# Shaping a nanobody against a Cupriavidus BON domain-containing protein

The starting design is a nanobody that sets its three CDR loops against a helix and neighbouring residues of a BON domain-containing protein from Cupriavidus.

Target sequence: MPASPDTDTNPRGNAAGAADTALQSSLCERLWQSGLDVSEIALDVGQGSITLRGAIGSAADRAAVEACVRTHAGGREVVNRIEVAPDRTGK

Starting nanobody: EVQLVESGGGLVQPGGSLTLSCAASGFTFGDYYMAWYRQAPGKKRELVAFIRDDGRTYYMDSVKGRFTISRDNAKNSVYLQMNSLRAEDTAVYYCAARPPGTLIASWGQGTLVTVSS

Numbering runs sequentially along each chain, without an antibody scheme. Binder L103 lies in a hydrophobic patch formed by target C28, L31, V38, I41 and L43. Binder A35, F50 and R98 surround target W32, while binder Y33 and R52 engage target E29. Every structure and outcome here is a computer's prediction, with no experiment behind it. Each variant is built on, and compared with, the best design so far, called the incumbent.

## 1. Positions 98, 99 and 101

What follows from R to W at position 98, P to G at 99 and G to I at 101? In CDR3, R98 rests against target W32, P99 has no steady partner, and the G101 backbone hydrogen-bonds to target Q24.

The variant scores below the incumbent. It has no reliable pose, so contacts cannot say why; added bulk and a looser backbone may unsettle the loop.

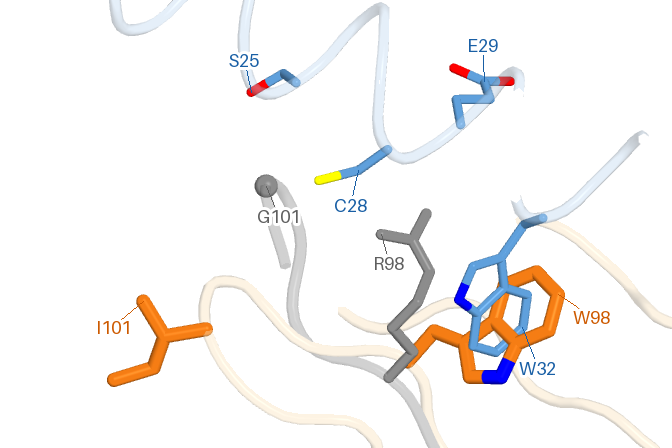
Binder G101 to I and R98 to W, laid onto the earlier pose, with old side chains gray, new ones orange, and target S25, C28, E29 and W32 blue. Only one of the repeated predictions is pictured each time, with dashes for its possible hydrogen bonds; some don't hold up in repeat predictions, and the text doesn't count them.

## 2. Positions 98, 102 and 103

How about R to V at position 98, T to I at 102 and L to F at 103? Binder R98 meets target W32, T102 grazes target C28, and L103 occupies the hydrophobic patch.

This combination is predicted to bind worse. Its placement is uncertain. Phenylalanine may fit the patch poorly, but either companion mutation could be responsible.

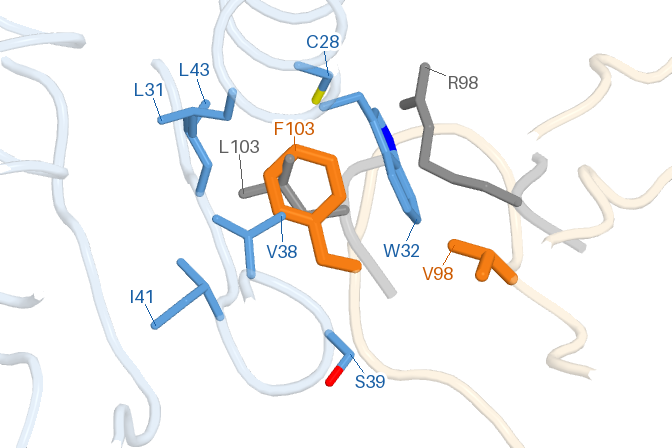
Binder L103 to F and R98 to V near target C28, L31, W32, V38 and I41.

## 3. Position 101

What does G to T at position 101 do alone? The glycine holds target Q24 through its backbone only.

The mutation is expected to enhance affinity, and this variant becomes the incumbent. T101 keeps the hydrogen bond and also leans against Q24, while binder I104 gains contact with target E40. A small branched side chain probably adds contact surface and restrains the loop.

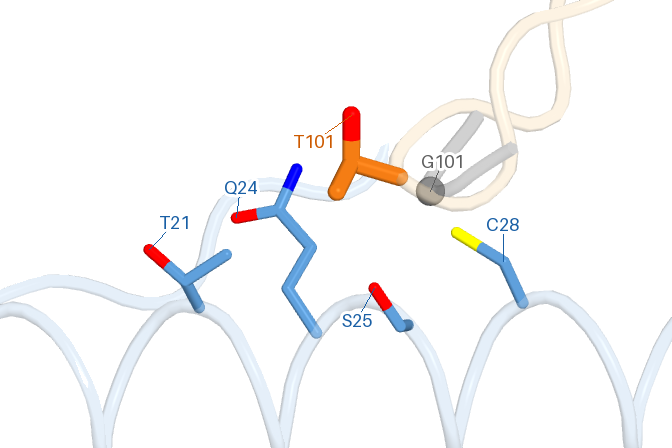
Binder G101 to T beside target T21, Q24, S25 and C28.

## 4. Positions 98, 100 and 104

Where do R to G at position 98, P to A at 100 and I to E at 104 lead? Binder R98 touches target W32, P100 brushes target S25 and C28, and I104 lies against target E40 and I41.

They are expected to reduce affinity. No dependable pose emerges, though a more flexible loop or repulsion between the new glutamate and target E40 could contribute.

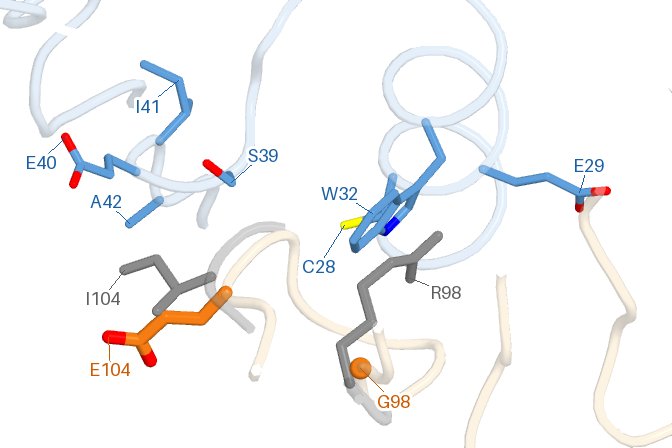
Binder I104 to E and R98 to G with target W32, E40 and I41.

## 5. Positions 52, 98 and 101

What of R to H at position 52, R to W at 98 and T to M at 101? Binder R52 forms a salt bridge with target E29, R98 flanks target W32, and T101 holds target Q24.

The variant scores far below the incumbent and cannot be placed with confidence. Histidine, shorter and mostly neutral, is probably a poor replacement in the salt bridge, but its effect is not isolated.

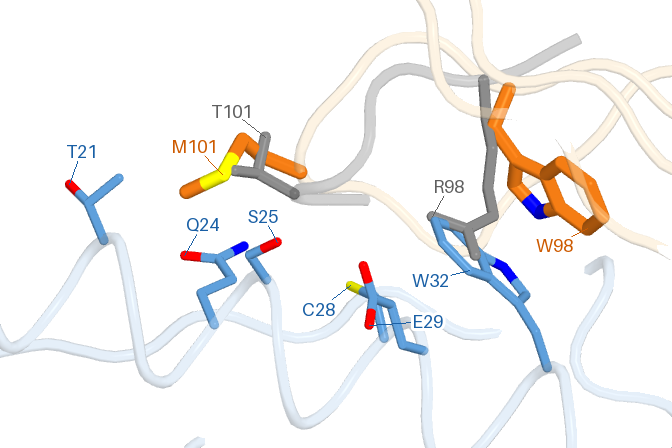
Binder T101 to M and R98 to W along target Q24, C28, E29 and W32.

## 6. Position 101

How does T to F at position 101 fare? The threonine both hydrogen-bonds to target Q24 and nestles against it.

Phenylalanine is predicted to bind worse. The backbone bond survives, but the close fit against Q24 goes, even as binder Y33 reaches target W32 and binder A105 gains a backbone bond to target S39. The ring seems less suited than threonine to this helix surface.

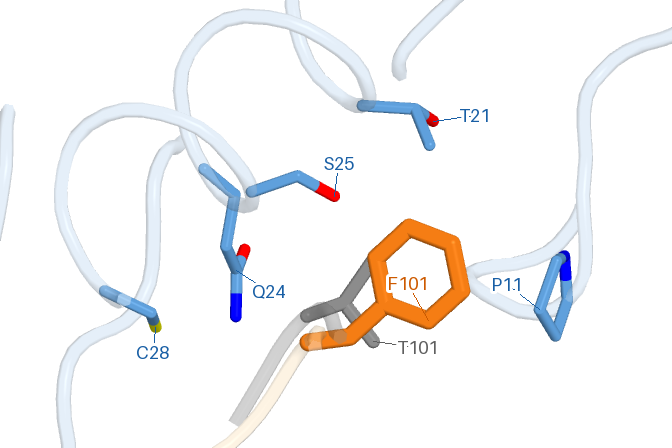
Binder T101 to F among target P11, T21, Q24, S25 and C28.

## 7. Positions 50, 98 and 103

What happens with F to V at position 50, R to I at 98 and L to V at 103? Binder F50 covers target E29, W32 and Q33, R98 also meets W32, and L103 fills the hydrophobic patch.

The result scores below the incumbent. V50 retains only W32, I98 has no steady partner, and V103 trades target L43 for W32. Binder Y33 and Y58 move onto W32 as binder A35 loses it. The smaller side chains probably cover the site less completely.

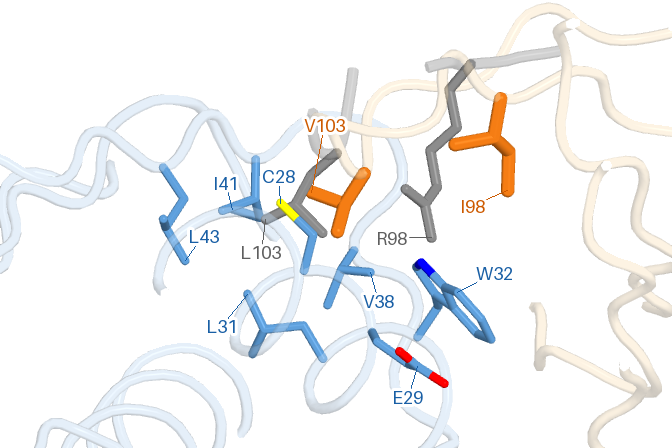
Binder L103 to V and R98 to I facing target C28, L31, W32, I41 and L43.

## 8. Positions 35, 98 and 101

And A to G at position 35, R to F at 98 and T to I at 101? Binder A35 and R98 both border target W32, and T101 sits at target Q24.

Together these are expected to reduce affinity. Without a trustworthy pose, a disturbed seat for W32 is only a guess.

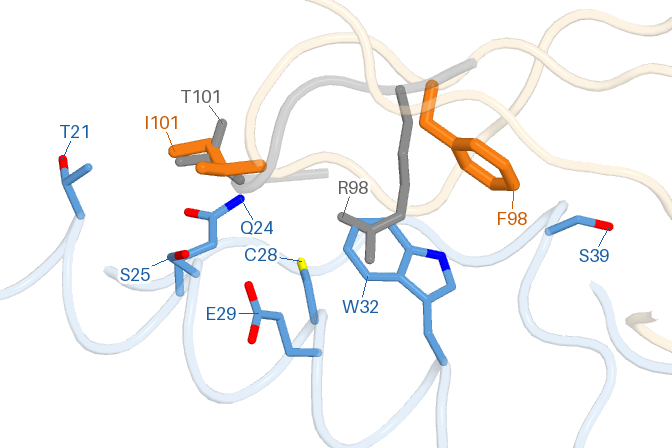
Binder T101 to I and R98 to F near target Q24, C28, W32 and S39.

## 9. Position 104

Does I to V at position 104 matter? The isoleucine rests on target E40 and I41, and valine is one carbon smaller.

The variant scores about level with the incumbent, which stays. V104 only skims target S39 and I41, while binder Y58 gains a hydrogen bond to the backbone of target Q33. The lost packing may be minor, or offset by that bond.

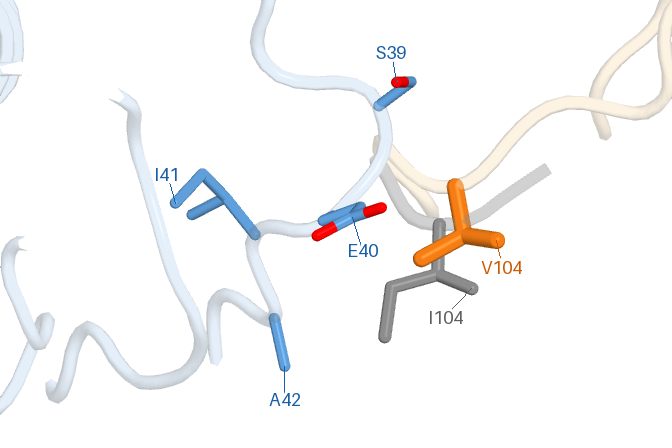
Binder I104 to V beside target S39, E40, I41 and A42.

## 10. Positions 33, 101 and 104

What comes of Y to W at position 33, T to S at 101 and I to F at 104? Binder Y33 lightly touches target E29, T101 engages target Q24, and I104 meets target E40 and I41.

This variant is predicted to bind far worse. Its pose is unresolved, so crowding by the larger rings remains a possibility that contacts cannot confirm.

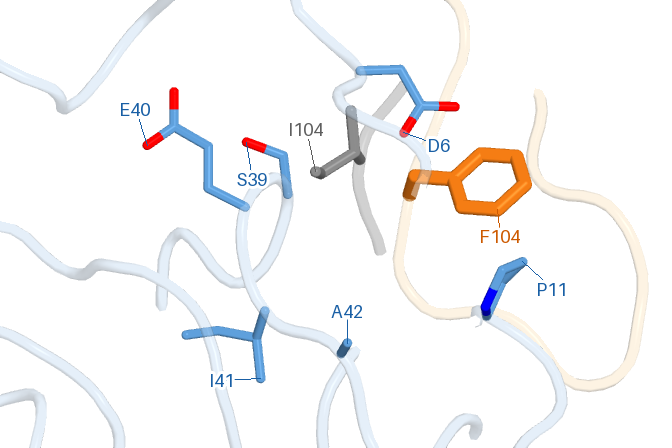
Binder I104 to F with target D6, P11, S39, E40 and I41.

## 11. Positions 33, 98 and 104

How do Y to F at position 33, R to V at 98 and I to T at 104 compare? The old residues lie, respectively, at target E29, at target W32, and along target E40 and I41.

They are expected to reduce affinity greatly. No convincing pose results. Each mutation trims a side chain, so several parts of the interface may loosen at once.

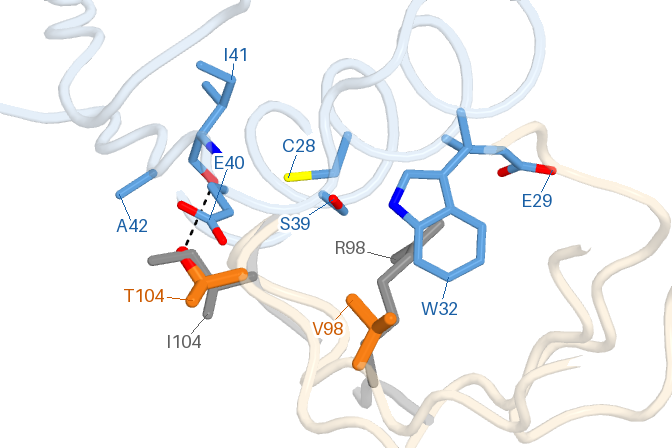
Binder I104 to T and R98 to V near target E29, W32, E40 and I41.

## 12. Positions 53, 58 and 101

What about D to T at position 53, Y to E at 58 and T to G at 101? Binder D53 has no steady partner, Y58 hydrogen-bonds to target E29 and touches target Q33, and T101 holds target Q24.

The variant scores below the incumbent, with no reliable placement. Glycine undoes the earlier gain at 101, and glutamate at 58 may repel E29.

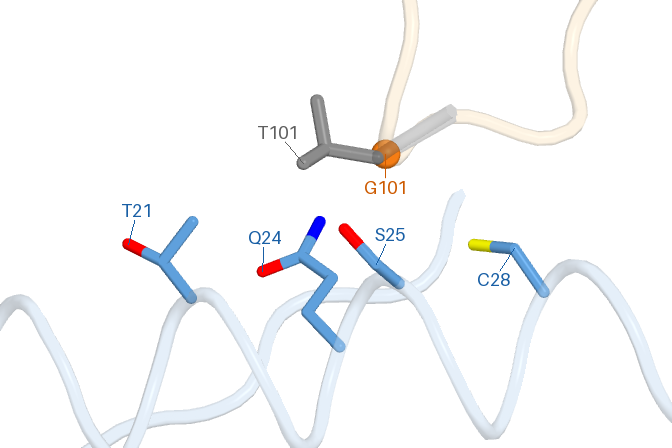
Binder T101 to G beside target T21, Q24, S25 and C28.

## 13. Positions 57, 58 and 104

Which way do T to P at position 57, Y to F at 58 and I to R at 104 take the design? Binder T57 makes no lasting contact, Y58 engages target E29 and Q33, and I104 lies on target E40 and I41.

The variant is predicted to bind better, and all three mutations carry forward. F58 keeps Q33 but loses the hydrogen bond, P57 has no steady partner, and R104 merely grazes target S39 and I41. Binder R98 gains target C28. Proline may stiffen CDR2, and arginine may suit the nearby acidic E40, though no salt bridge appears.

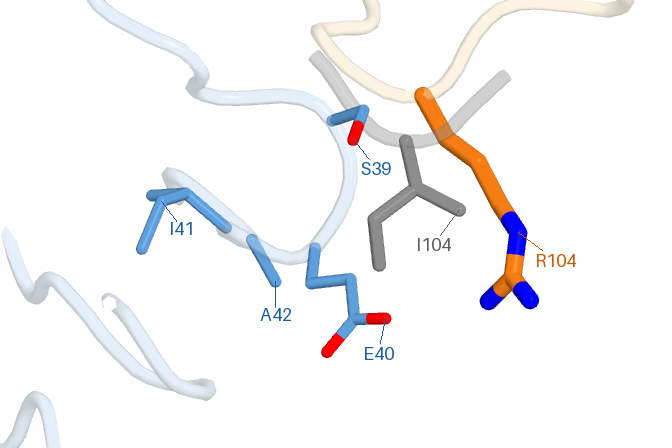
Binder I104 to R alongside target S39, E40, I41 and A42.

## 14. Positions 52, 100 and 101

What is the effect of R to S at position 52, P to S at 100 and T to R at 101? Binder R52 pairs with target E29, P100 brushes target S25 and C28, and T101 bonds to target Q24.

This set scores below the incumbent. S52 lets go of E29, which binder R56 takes up. S100 remains a light contact, R101 keeps the backbone bond and reaches target T21, and binder A35 and R98 lose target W32 and C28, respectively. The replacement contacts apparently fail to cover the losses.

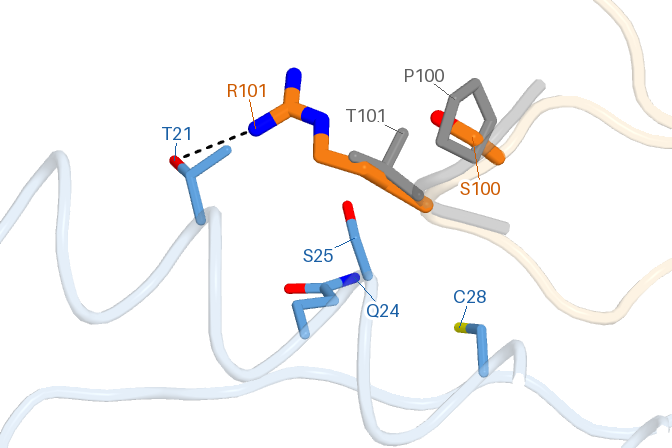
Binder T101 to R and P100 to S facing target T21, Q24, S25 and C28.

## 15. Positions 53, 99 and 105

What do D to P at position 53, P to L at 99 and A to L at 105 bring? Binder D53 and P99 lack steady contacts, and A105 just reaches target W32.

The variant scores above the incumbent and replaces it. The new side chains add no contacts themselves, but binder framework residues Y37 and L47 now meet W32, the former by a hydrogen bond. Binder R45 loses target D37 and S39, and R98 loses target C28. The loops may reseat the nanobody around the tryptophan, though no single mutation can be credited.

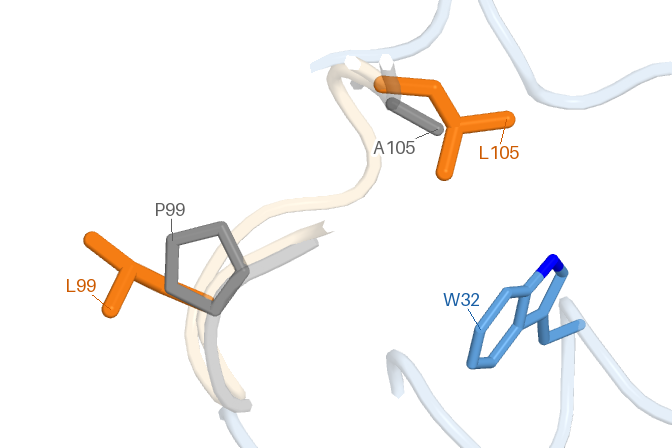
Binder A105 to L and P99 to L with target W32.

## 16. Position 50

How does F to I at position 50 play out? The binder's ring spans target E29, W32 and Q33.

The mutation is expected to reduce affinity. I50 touches only W32, and binder L47 loses that residue, although R98 regains target C28. A broad aromatic face probably covers this stretch of helix better than a branched chain, consistent with the earlier valine.

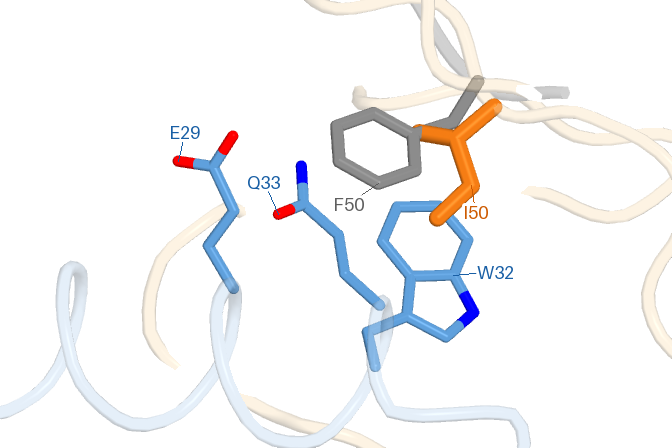
Binder F50 to I against target E29, W32 and Q33.

## What the target asks of a binder

The best design is variant 15, predicted to bind far better than the start, with a moderately confident interface. Its mutations leave P53, P57, F58, L99, T101, R104 and L105 in the binder.

Final nanobody: EVQLVESGGGLVQPGGSLTLSCAASGFTFGDYYMAWYRQAPGKKRELVAFIRPDGRPFYMDSVKGRFTISRDNAKNSVYLQMNSLRAEDTAVYYCAARLPTTLRLSWGQGTLVTVSS

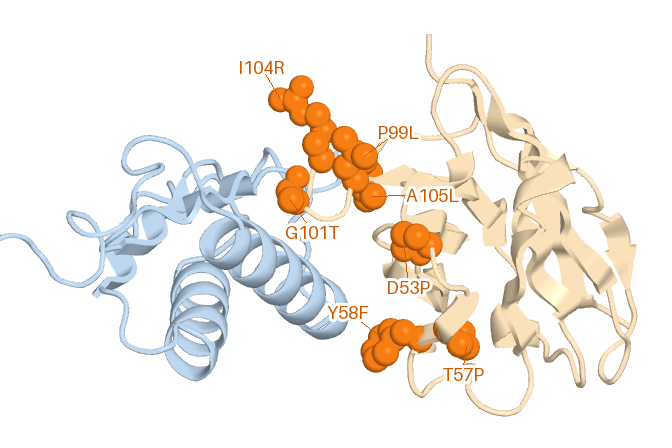
The whole final complex, with the target pale blue, the binder pale orange and side chains that differ from the start as orange spheres.

The predictions favor enclosing target W32 with binder Y33, A35, Y37, L47, F50 and R98. The case for an aromatic ring at 50 rests on a single mutation. Every variant replacing R98 scores lower, but always with other mutations present. Target E29 is served by a positive charge at binder 52 and a hydroxyl at 33, target Q33 by rings at 50 and 58, and the hydrophobic patch by leucine at 103.

At binder 101, the predictions prefer threonine to glycine or phenylalanine beside target Q24. Position 104 is more tolerant, accepting valine and, in combination, arginine. Loop positions with little direct contact also appear in favored variants. The predictions discourage shrinking F50 and, less certainly, replacing R52, R98 or L103, or placing acidic side chains near target E29 and E40.